The surface in question belongs to an AlpA family phage regulatory protein from Burkholderiales. It takes in an N-terminal tail, a few short strands with their adjoining loops, and the edge of a helix, mixing hydrophobic side chains with lysines and arginines. The binder is a 122-residue nanobody.

Target sequence: MSVVKNKGLRPAQAAEKLGIGLSTLWARAKHEADFPRPVKLGSRTTVFLESELDAWLSKRAAQSRGTVTA

Starting nanobody: QVQLVESGGGLVQPGGSLRLSCAASGFTFSDYSMTWVRQAPGKGPEWIADIDGTRIEYRDDSTKGRFTISRDNAKNTLYLQMTSLKPEDTALYYCTAASAPDDPSYYIYYYRGPGTQVTVSS

Predicted starting complex, target first:
């Protein structure tokens, strides 16, 4: 028996969390293989999982520090 | 605490019917939007229908013609009546429970059940 509790953000809130525009959010979702996948919860409801957004941000921050000379 | 338990799946011949149930507990059932989703092996999840209060939406007209979503708030149970089943309907069927679409919350919490297998084969 497994019930998974998930914490999702609507696309506009996901974009705000990442500090990017909504169109950029969708472009990354379409073109970047490692970008979080949207989850459709119904005909009018699509979310991005907060945990996946946080993981993606952490990975990008680590990569940025590894590729950017201070 | 929160439970979603699907049942009613099984093996059925093409043209057959099944009624799926999703028994819910641990939250105020009538306040949540309920959705049926299916996933076939090697495919992504495919939503089928949702019900939010008295409002019902289906994936497309073909689905509406064969499947009926309903809920019984007194029994905390969501249903999917399926008729005229086809081999392409073979999938794991599971329910989700999420905040109503009009919820102003910054976060949407949702729950997903483990699913019940539907196999349509000769």
């Amino acid at each position: 028996m497994s019930v998974v509790k998930n914490k999702g953000l609507r696309p506009a809130q996901a974009a705000e969390k990442l500090g990017i525009g909504l169109s950029t959010l969708w472009a990354r979702a379409k073109h970047e293989a490692d970008f979080p996948r949207p989850v459709k919860l119904g005909s009018r409801t699509t979310v991005f999982l907060e945990s996946e957004l946080d993981a993606w941000l952490s990975k990008r921050a680590a990569q940025s520090r590894g590729t950017v000379t201070a | 605490q929160v439970q979603l338990v699907e049942s009613g799946g099984g093996l059925v011949q093409p043209g057959g019917s099944l009624r799926l149930s999703c028994a819910a507990s641990g939250f105020t059932f009538s306040d949540y939007s309920m959705t049926w989703v299916r996933q076939a092996p090697g495919k992504g999840p495919e939503w089928i229908a949702d019900i939010d209060g008295t409002r019902i939406e289906y994936r497309d007209d073909s689905t509406k013609g064969r499947f009926t979503i309903s809920r019984d708030n007194a029994k905390n149970t969501l249903y999917l009546q399926m008729t005229s089943l086809k081999p392409e309907d073979t999938a794991l069927y599971y329910c989700t429970a999420a905040s109503a679409p009009d919820d102003p919350s910054y976060y949407i919490y949702y729950y997903r059940g483990p699913g019940t297998q539907v196999t349509v084969s000769s």

Every structure and binding effect here is a computational prediction, and none is a laboratory measurement. Numbering runs sequentially along each chain, not by an antibody scheme. Each candidate is made by editing the incumbent, the best design so far, and is compared with it.

The Y106->G/Y109->L variant, set against the starting design, is a weaker predicted binder. Both edits remove aromatic rings from CDR3, the third binding loop, and glycine also loosens the backbone. Neither design can be placed reliably on the target, so contacts cannot explain the result.

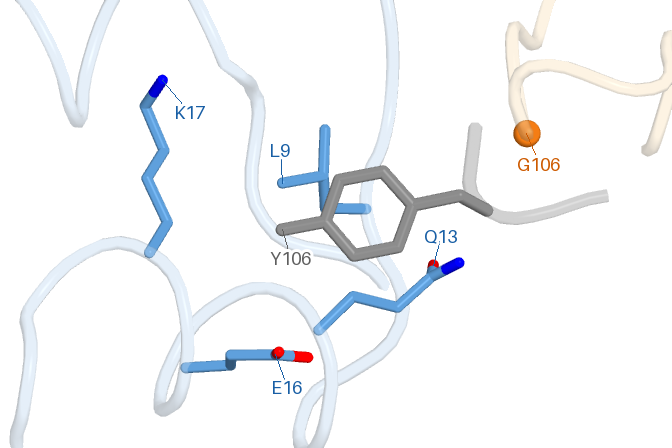
Y106->G with target L9, Q13, E16 and K17; close-ups show the old side chain in gray, the new in orange and target residues in blue. Only one of the repeated predictions is pictured each time, with dashes for its possible hydrogen bonds; the description keeps to bonds found in a majority of the models.

Within the binder, the I108->E/Y110->S change decreases predicted affinity. Two bulky CDR3 side chains give way to an acid and a small polar group. Losing hydrophobic surface may be the cost, though the binding geometry remains uncertain.

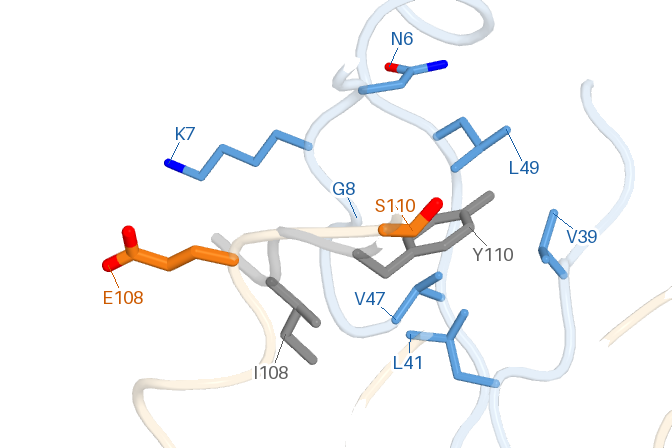
I108->E/Y110->S amid target N6, K7, G8, V39, L41, V47 and L49.

The Y110->I/Y111->L variant is dropped, as it is expected to bind worse. These CDR3 positions stay hydrophobic but lose their flat rings and hydroxyls. With no dependable model of the complex, we cannot tell which loss matters.

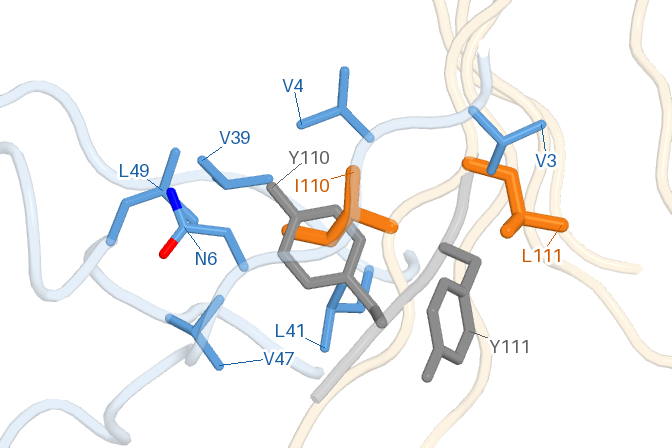
Y110->I/Y111->L with target V3, V4, N6, V39, L41, V47 and L49.

The modelled outcome of Y109->P/Y111->E is a less stable complex. Proline restricts the CDR3 backbone and removes a hydrogen-bond donor, while glutamate replaces a ring with a charge. Either could hurt, but there are no trustworthy contacts to check.

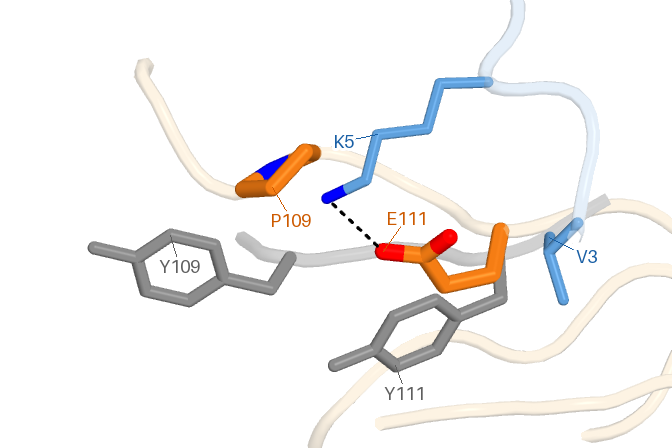
Y109->P/Y111->E with target V3 and K5, the old binder laid onto the new pose.

Computed for E57->Y/P101->N: weaker binding. CDR2 trades an acid for an aromatic ring, and CDR3 gives up a rigid proline. The nanobody's placement is still unresolved, and so is the cause.

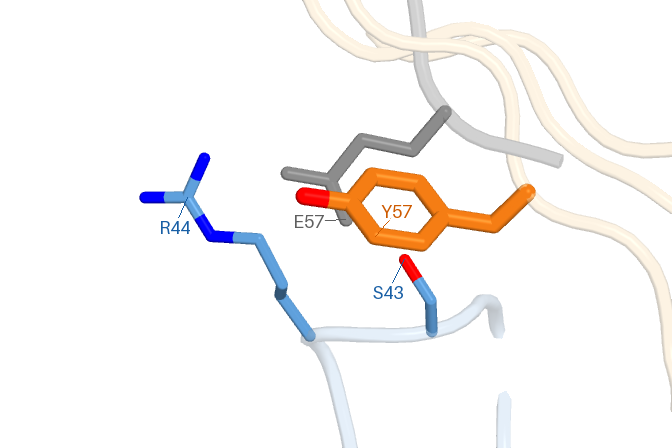
E57->Y with target S43 and R44.

The Y110->L/Y111->M variant, set against the incumbent, is a weaker binder in the prediction. A second nonaromatic, hydrophobic pair fails to replace these tyrosines. That suggests greasiness alone is not enough for at least one of them, although no reliable structure supports the idea.

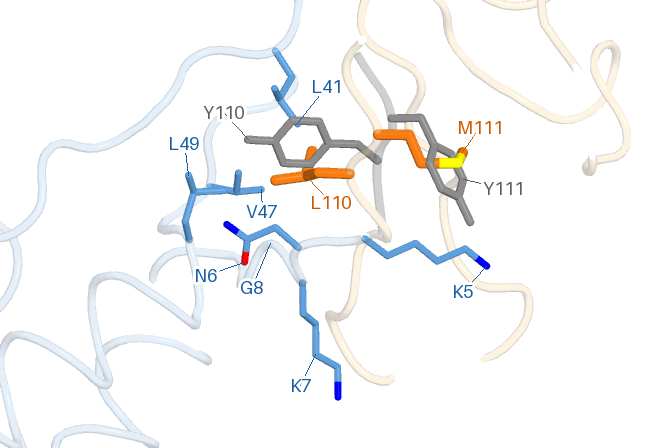
Y110->L/Y111->M with target K5 through G8, L41, V47 and L49.

The E57->D/I108->V change increases the binder's predicted affinity, making this candidate the incumbent. Each side chain loses one carbon, and the complex now has a well-defined arrangement. In CDR2, D57 rests against target S43 and hydrogen-bonds to it. In CDR3, V108 nestles against target R10 and V47, with a backbone-to-backbone hydrogen bond to target G8. Shorter side chains may let the loops sit closer, but neither edit can be credited alone.

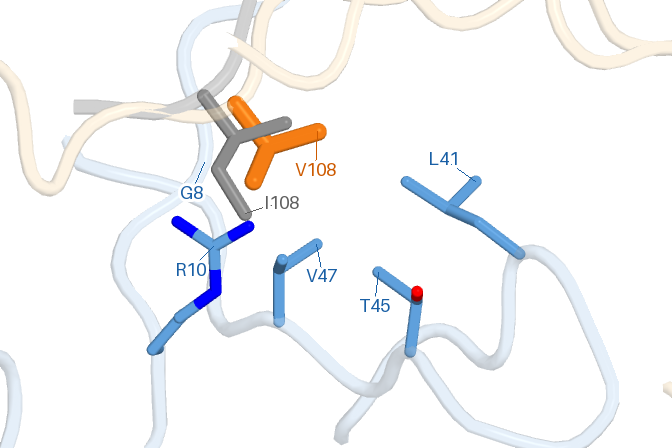
I108->V with target G8, R10, L41, T45 and V47.

The A100->E/S105->T variant is dropped, with far worse predicted binding. In the incumbent, both CDR3 residues only graze target R10. An acid near that arginine sounds attractive, yet the complex loses its defined arrangement. Such light contacts do not explain so large a loss.

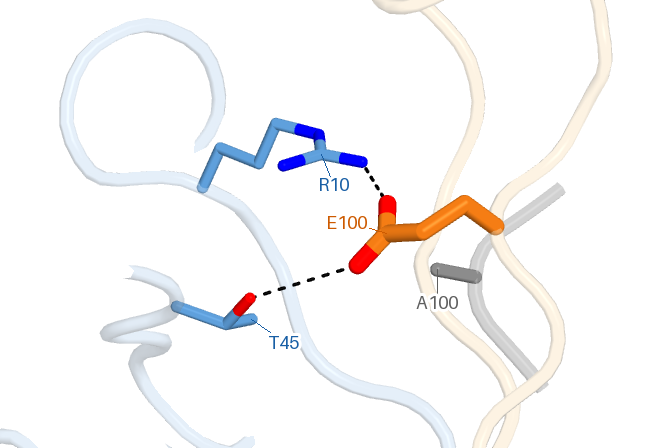
A100->E with target R10 and T45.

The outcome of S105->T/Y106->G is a sharply destabilized complex in the model. Binder Y106 lies against target Q13 and uses its backbone to hydrogen-bond to target R10; after the edits, no placement is reliable. The missing ring could matter, but so could the branched threonine, which this candidate shares with the previous one.

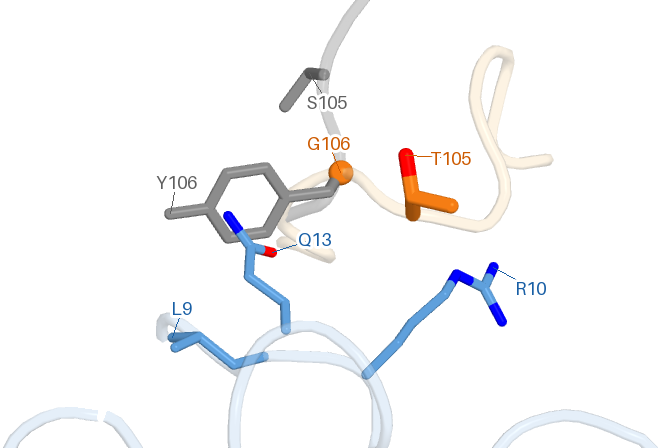
S105->T/Y106->G with target L9, R10 and Q13.

Computed for Y107->R/Y111->S: much weaker binding, with no settled geometry. In the incumbent, Y107 leans on target K7 and L9 and hydrogen-bonds to target E50, while Y111 covers the target's tail at V3, V4 and K5. Serine is probably too small to cover that stretch, and arginine may be unwelcome beside a lysine.

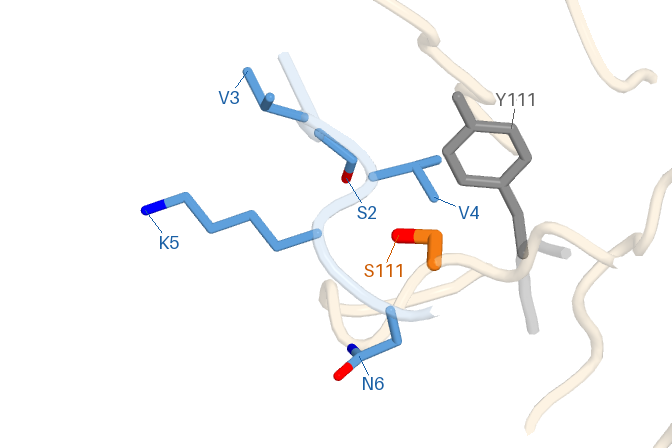
Y111->S with target S2 through N6.

The D50->E/Y109->V/Y111->F variant, set against the incumbent, is a far weaker predicted binder and cannot be positioned with confidence. Binder D50 in CDR2 sits against target G42, where a longer acid may not fit. Binder Y109 lies along target K5 and K7, whose long hydrocarbon stems probably suit a ring better than a valine. Binder position 111 loses only a hydroxyl. The three effects cannot be separated.

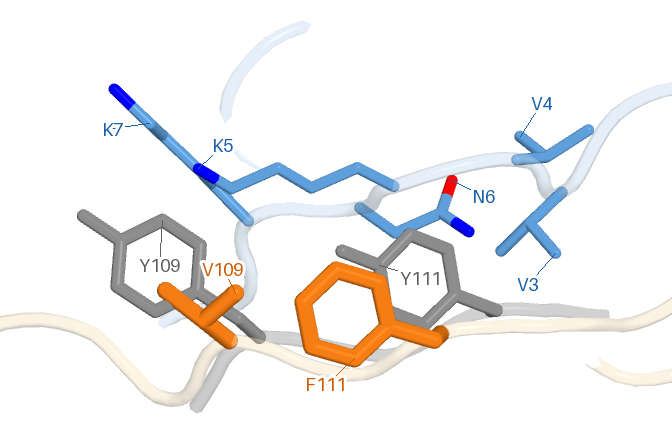
Y109->V/Y111->F with target V3 through K7.

Within the binder, the Y106->D/Y107->P/Y109->D change decreases predicted affinity. D109 gains a salt bridge to target K7, but D106 holds no lasting contact, and P107 keeps target K7 while losing L9 and E50.

The effects spread. Binder L4, A98 and V108 gain packing against target V3, L41 and G8, respectively. However, binder V2 loses its backbone hydrogen bond to target V3, and binder T35 and V108 stop packing against target L41 and R10. The new charge pair apparently cannot repay what is lost.

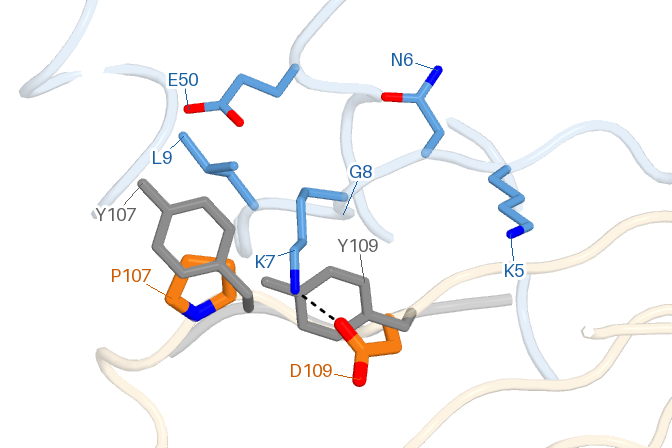
Y107->P/Y109->D with target K5 through L9 and E50.

The A100->E/Y107->P variant is a keeper, predicted to bind better. Where alanine only brushes target R10, E100 reaches target T45, touching it and forming a hydrogen bond. P107 gives up the bond to target E50 but retains contact with target K7 and L9. Nearby, the backbone of binder P104 gains a hydrogen bond to target R10, and binder V108 meets target L41.

Proline may hold CDR3 in a helpful shape while glutamate adds a polar anchor. Both edits also appear in earlier losing candidates, so a failed combination does not condemn each of its members.

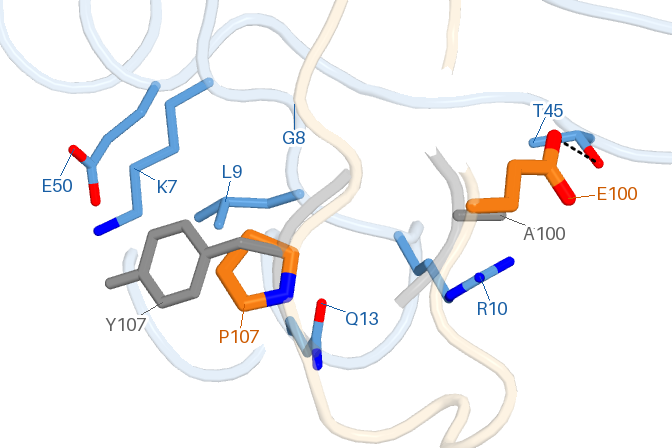
A100->E/Y107->P with target K7 through R10, Q13, T45 and E50.

The predicted outcome of T35->A/Y109->R is a greatly destabilized complex with no clear arrangement. T35 in CDR1 touches target L41 and hydrogen-bonds to its backbone, a bond that alanine's side chain cannot make. Arginine at binder position 109 puts a positive charge where tyrosine lies against target K5 and K7. Either edit could account for the damage.

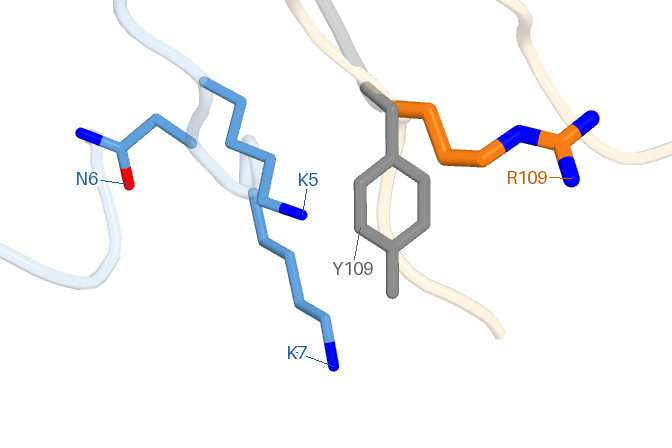
Y109->R with target K5, N6 and K7.

Computed for D31->K/S33->L: tighter binding, and both CDR1 edits carry forward. Position 31 has no consistent target contact before or after. Binder S33 skims target L41, whereas leucine lightly reaches target G42 and T45 as well, and binder D50 gains a hydrogen bond to target S43. Leucine may help seat this edge of the interface, but an indirect effect of the charge reversal is also possible.

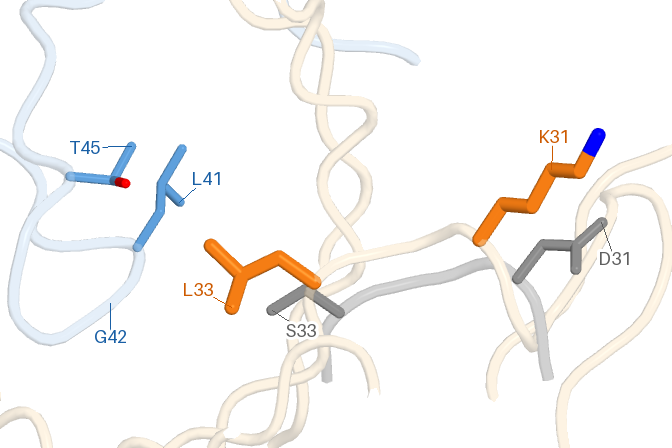
D31->K/S33->L with target L41, G42 and T45.

The P101->G/S105->T variant, set against the incumbent, is predicted to be a roughly equivalent binder and is not adopted. Binder position 101 still grazes target R10, and position 105 still hydrogen-bonds to target Q13 through its backbone, which either residue can supply. Threonine is tolerated in this setting, despite its presence in two earlier large losses.

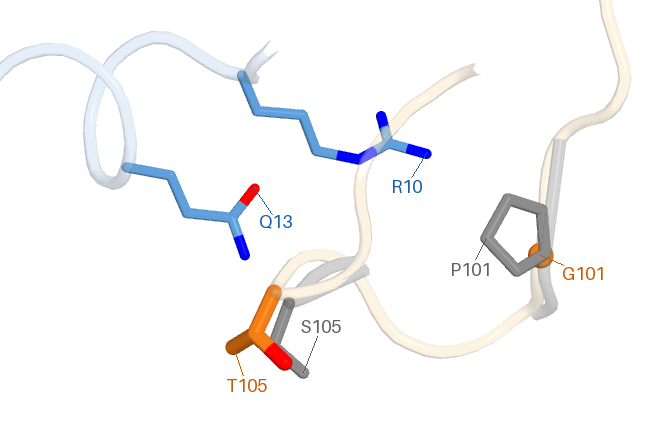
P101->G/S105->T with target R10 and Q13.

Within the binder, the D52->R/P101->G/Y106->G change increases predicted affinity, and all three edits are kept. Position 52 in CDR2 makes no persistent contact with either charge, and G101 loses proline's faint touch on target R10. G106 preserves the backbone hydrogen bond to that arginine, so the ring appears dispensable here. No new contact explains the gain; altered overall charge or loop flexibility might.

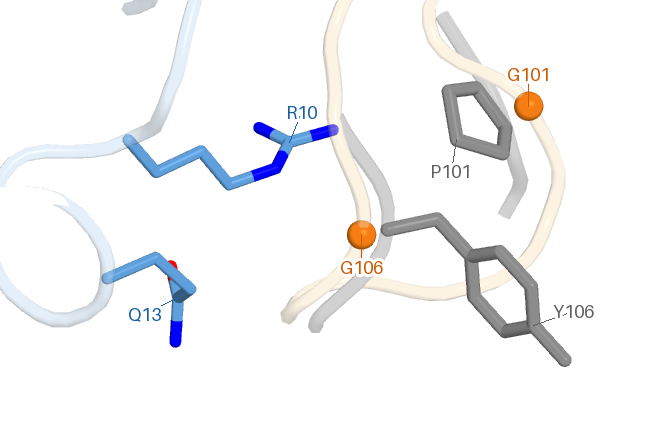
P101->G/Y106->G with target R10 and Q13.

That candidate is the best design overall, with far better predicted binding than the start and a confidently modelled interface. It carries D31->K/S33->L/D52->R/E57->D/A100->E/P101->G/Y106->G/Y107->P/I108->V.

Final sequence: QVQLVESGGGLVQPGGSLRLSCAASGFTFSKYLMTWVRQAPGKGPEWIADIRGTRIDYRDDSTKGRFTISRDNAKNTLYLQMTSLKPEDTALYYCTAASEGDDPSGPVYYYRGPGTQVTVSS

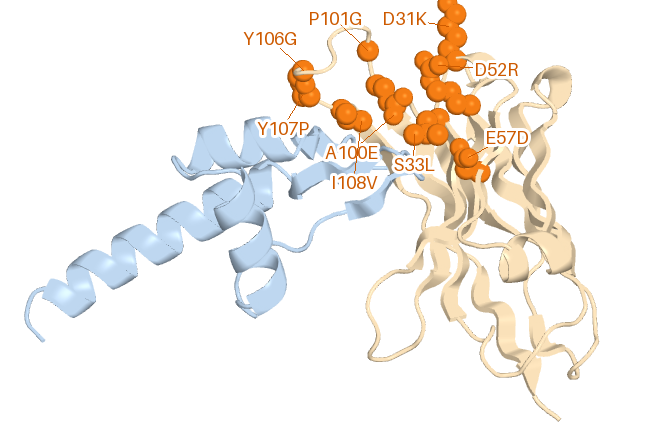
The whole final complex, with the target in pale blue, the binder in pale orange and side chains that differ from the start as orange spheres.

The predictions favor a binder that lays CDR3 along the target's N-terminal strand, with V108 and Y110 bonding backbone to backbone with target G8 and N6. Position 108 suits a compact hydrophobic residue against target R10, T45 and V47. Positions 109 to 111 favor tyrosines: Y109 lies on target K5 and K7, Y110 covers target V39, L41 and L49, and Y111 joins binder V2 in holding the tail. Every candidate that alters these tyrosines fares worse, though none changes one in isolation.

Earlier in CDR3, backbone geometry seems to matter more than bulk. The backbones of E100, P104 and G106 all hydrogen-bond to target R10, and proline suffices at 107. Around the target's stretch from K40 to T45, the models favor polar side chains of suitable reach: binder T35 for the backbone of target L41, binder D50 and D57 for target S43, and binder E100 for target T45. The nanobody's framework W47 adds packing against target K40 and S43.

The predictions argue against stripping the rings from binder positions 109 to 111, even to gain a salt bridge. More tentatively, they discourage placing arginine beside the target's K5 and K7, lengthening binder D50, or removing the hydroxyl of binder T35.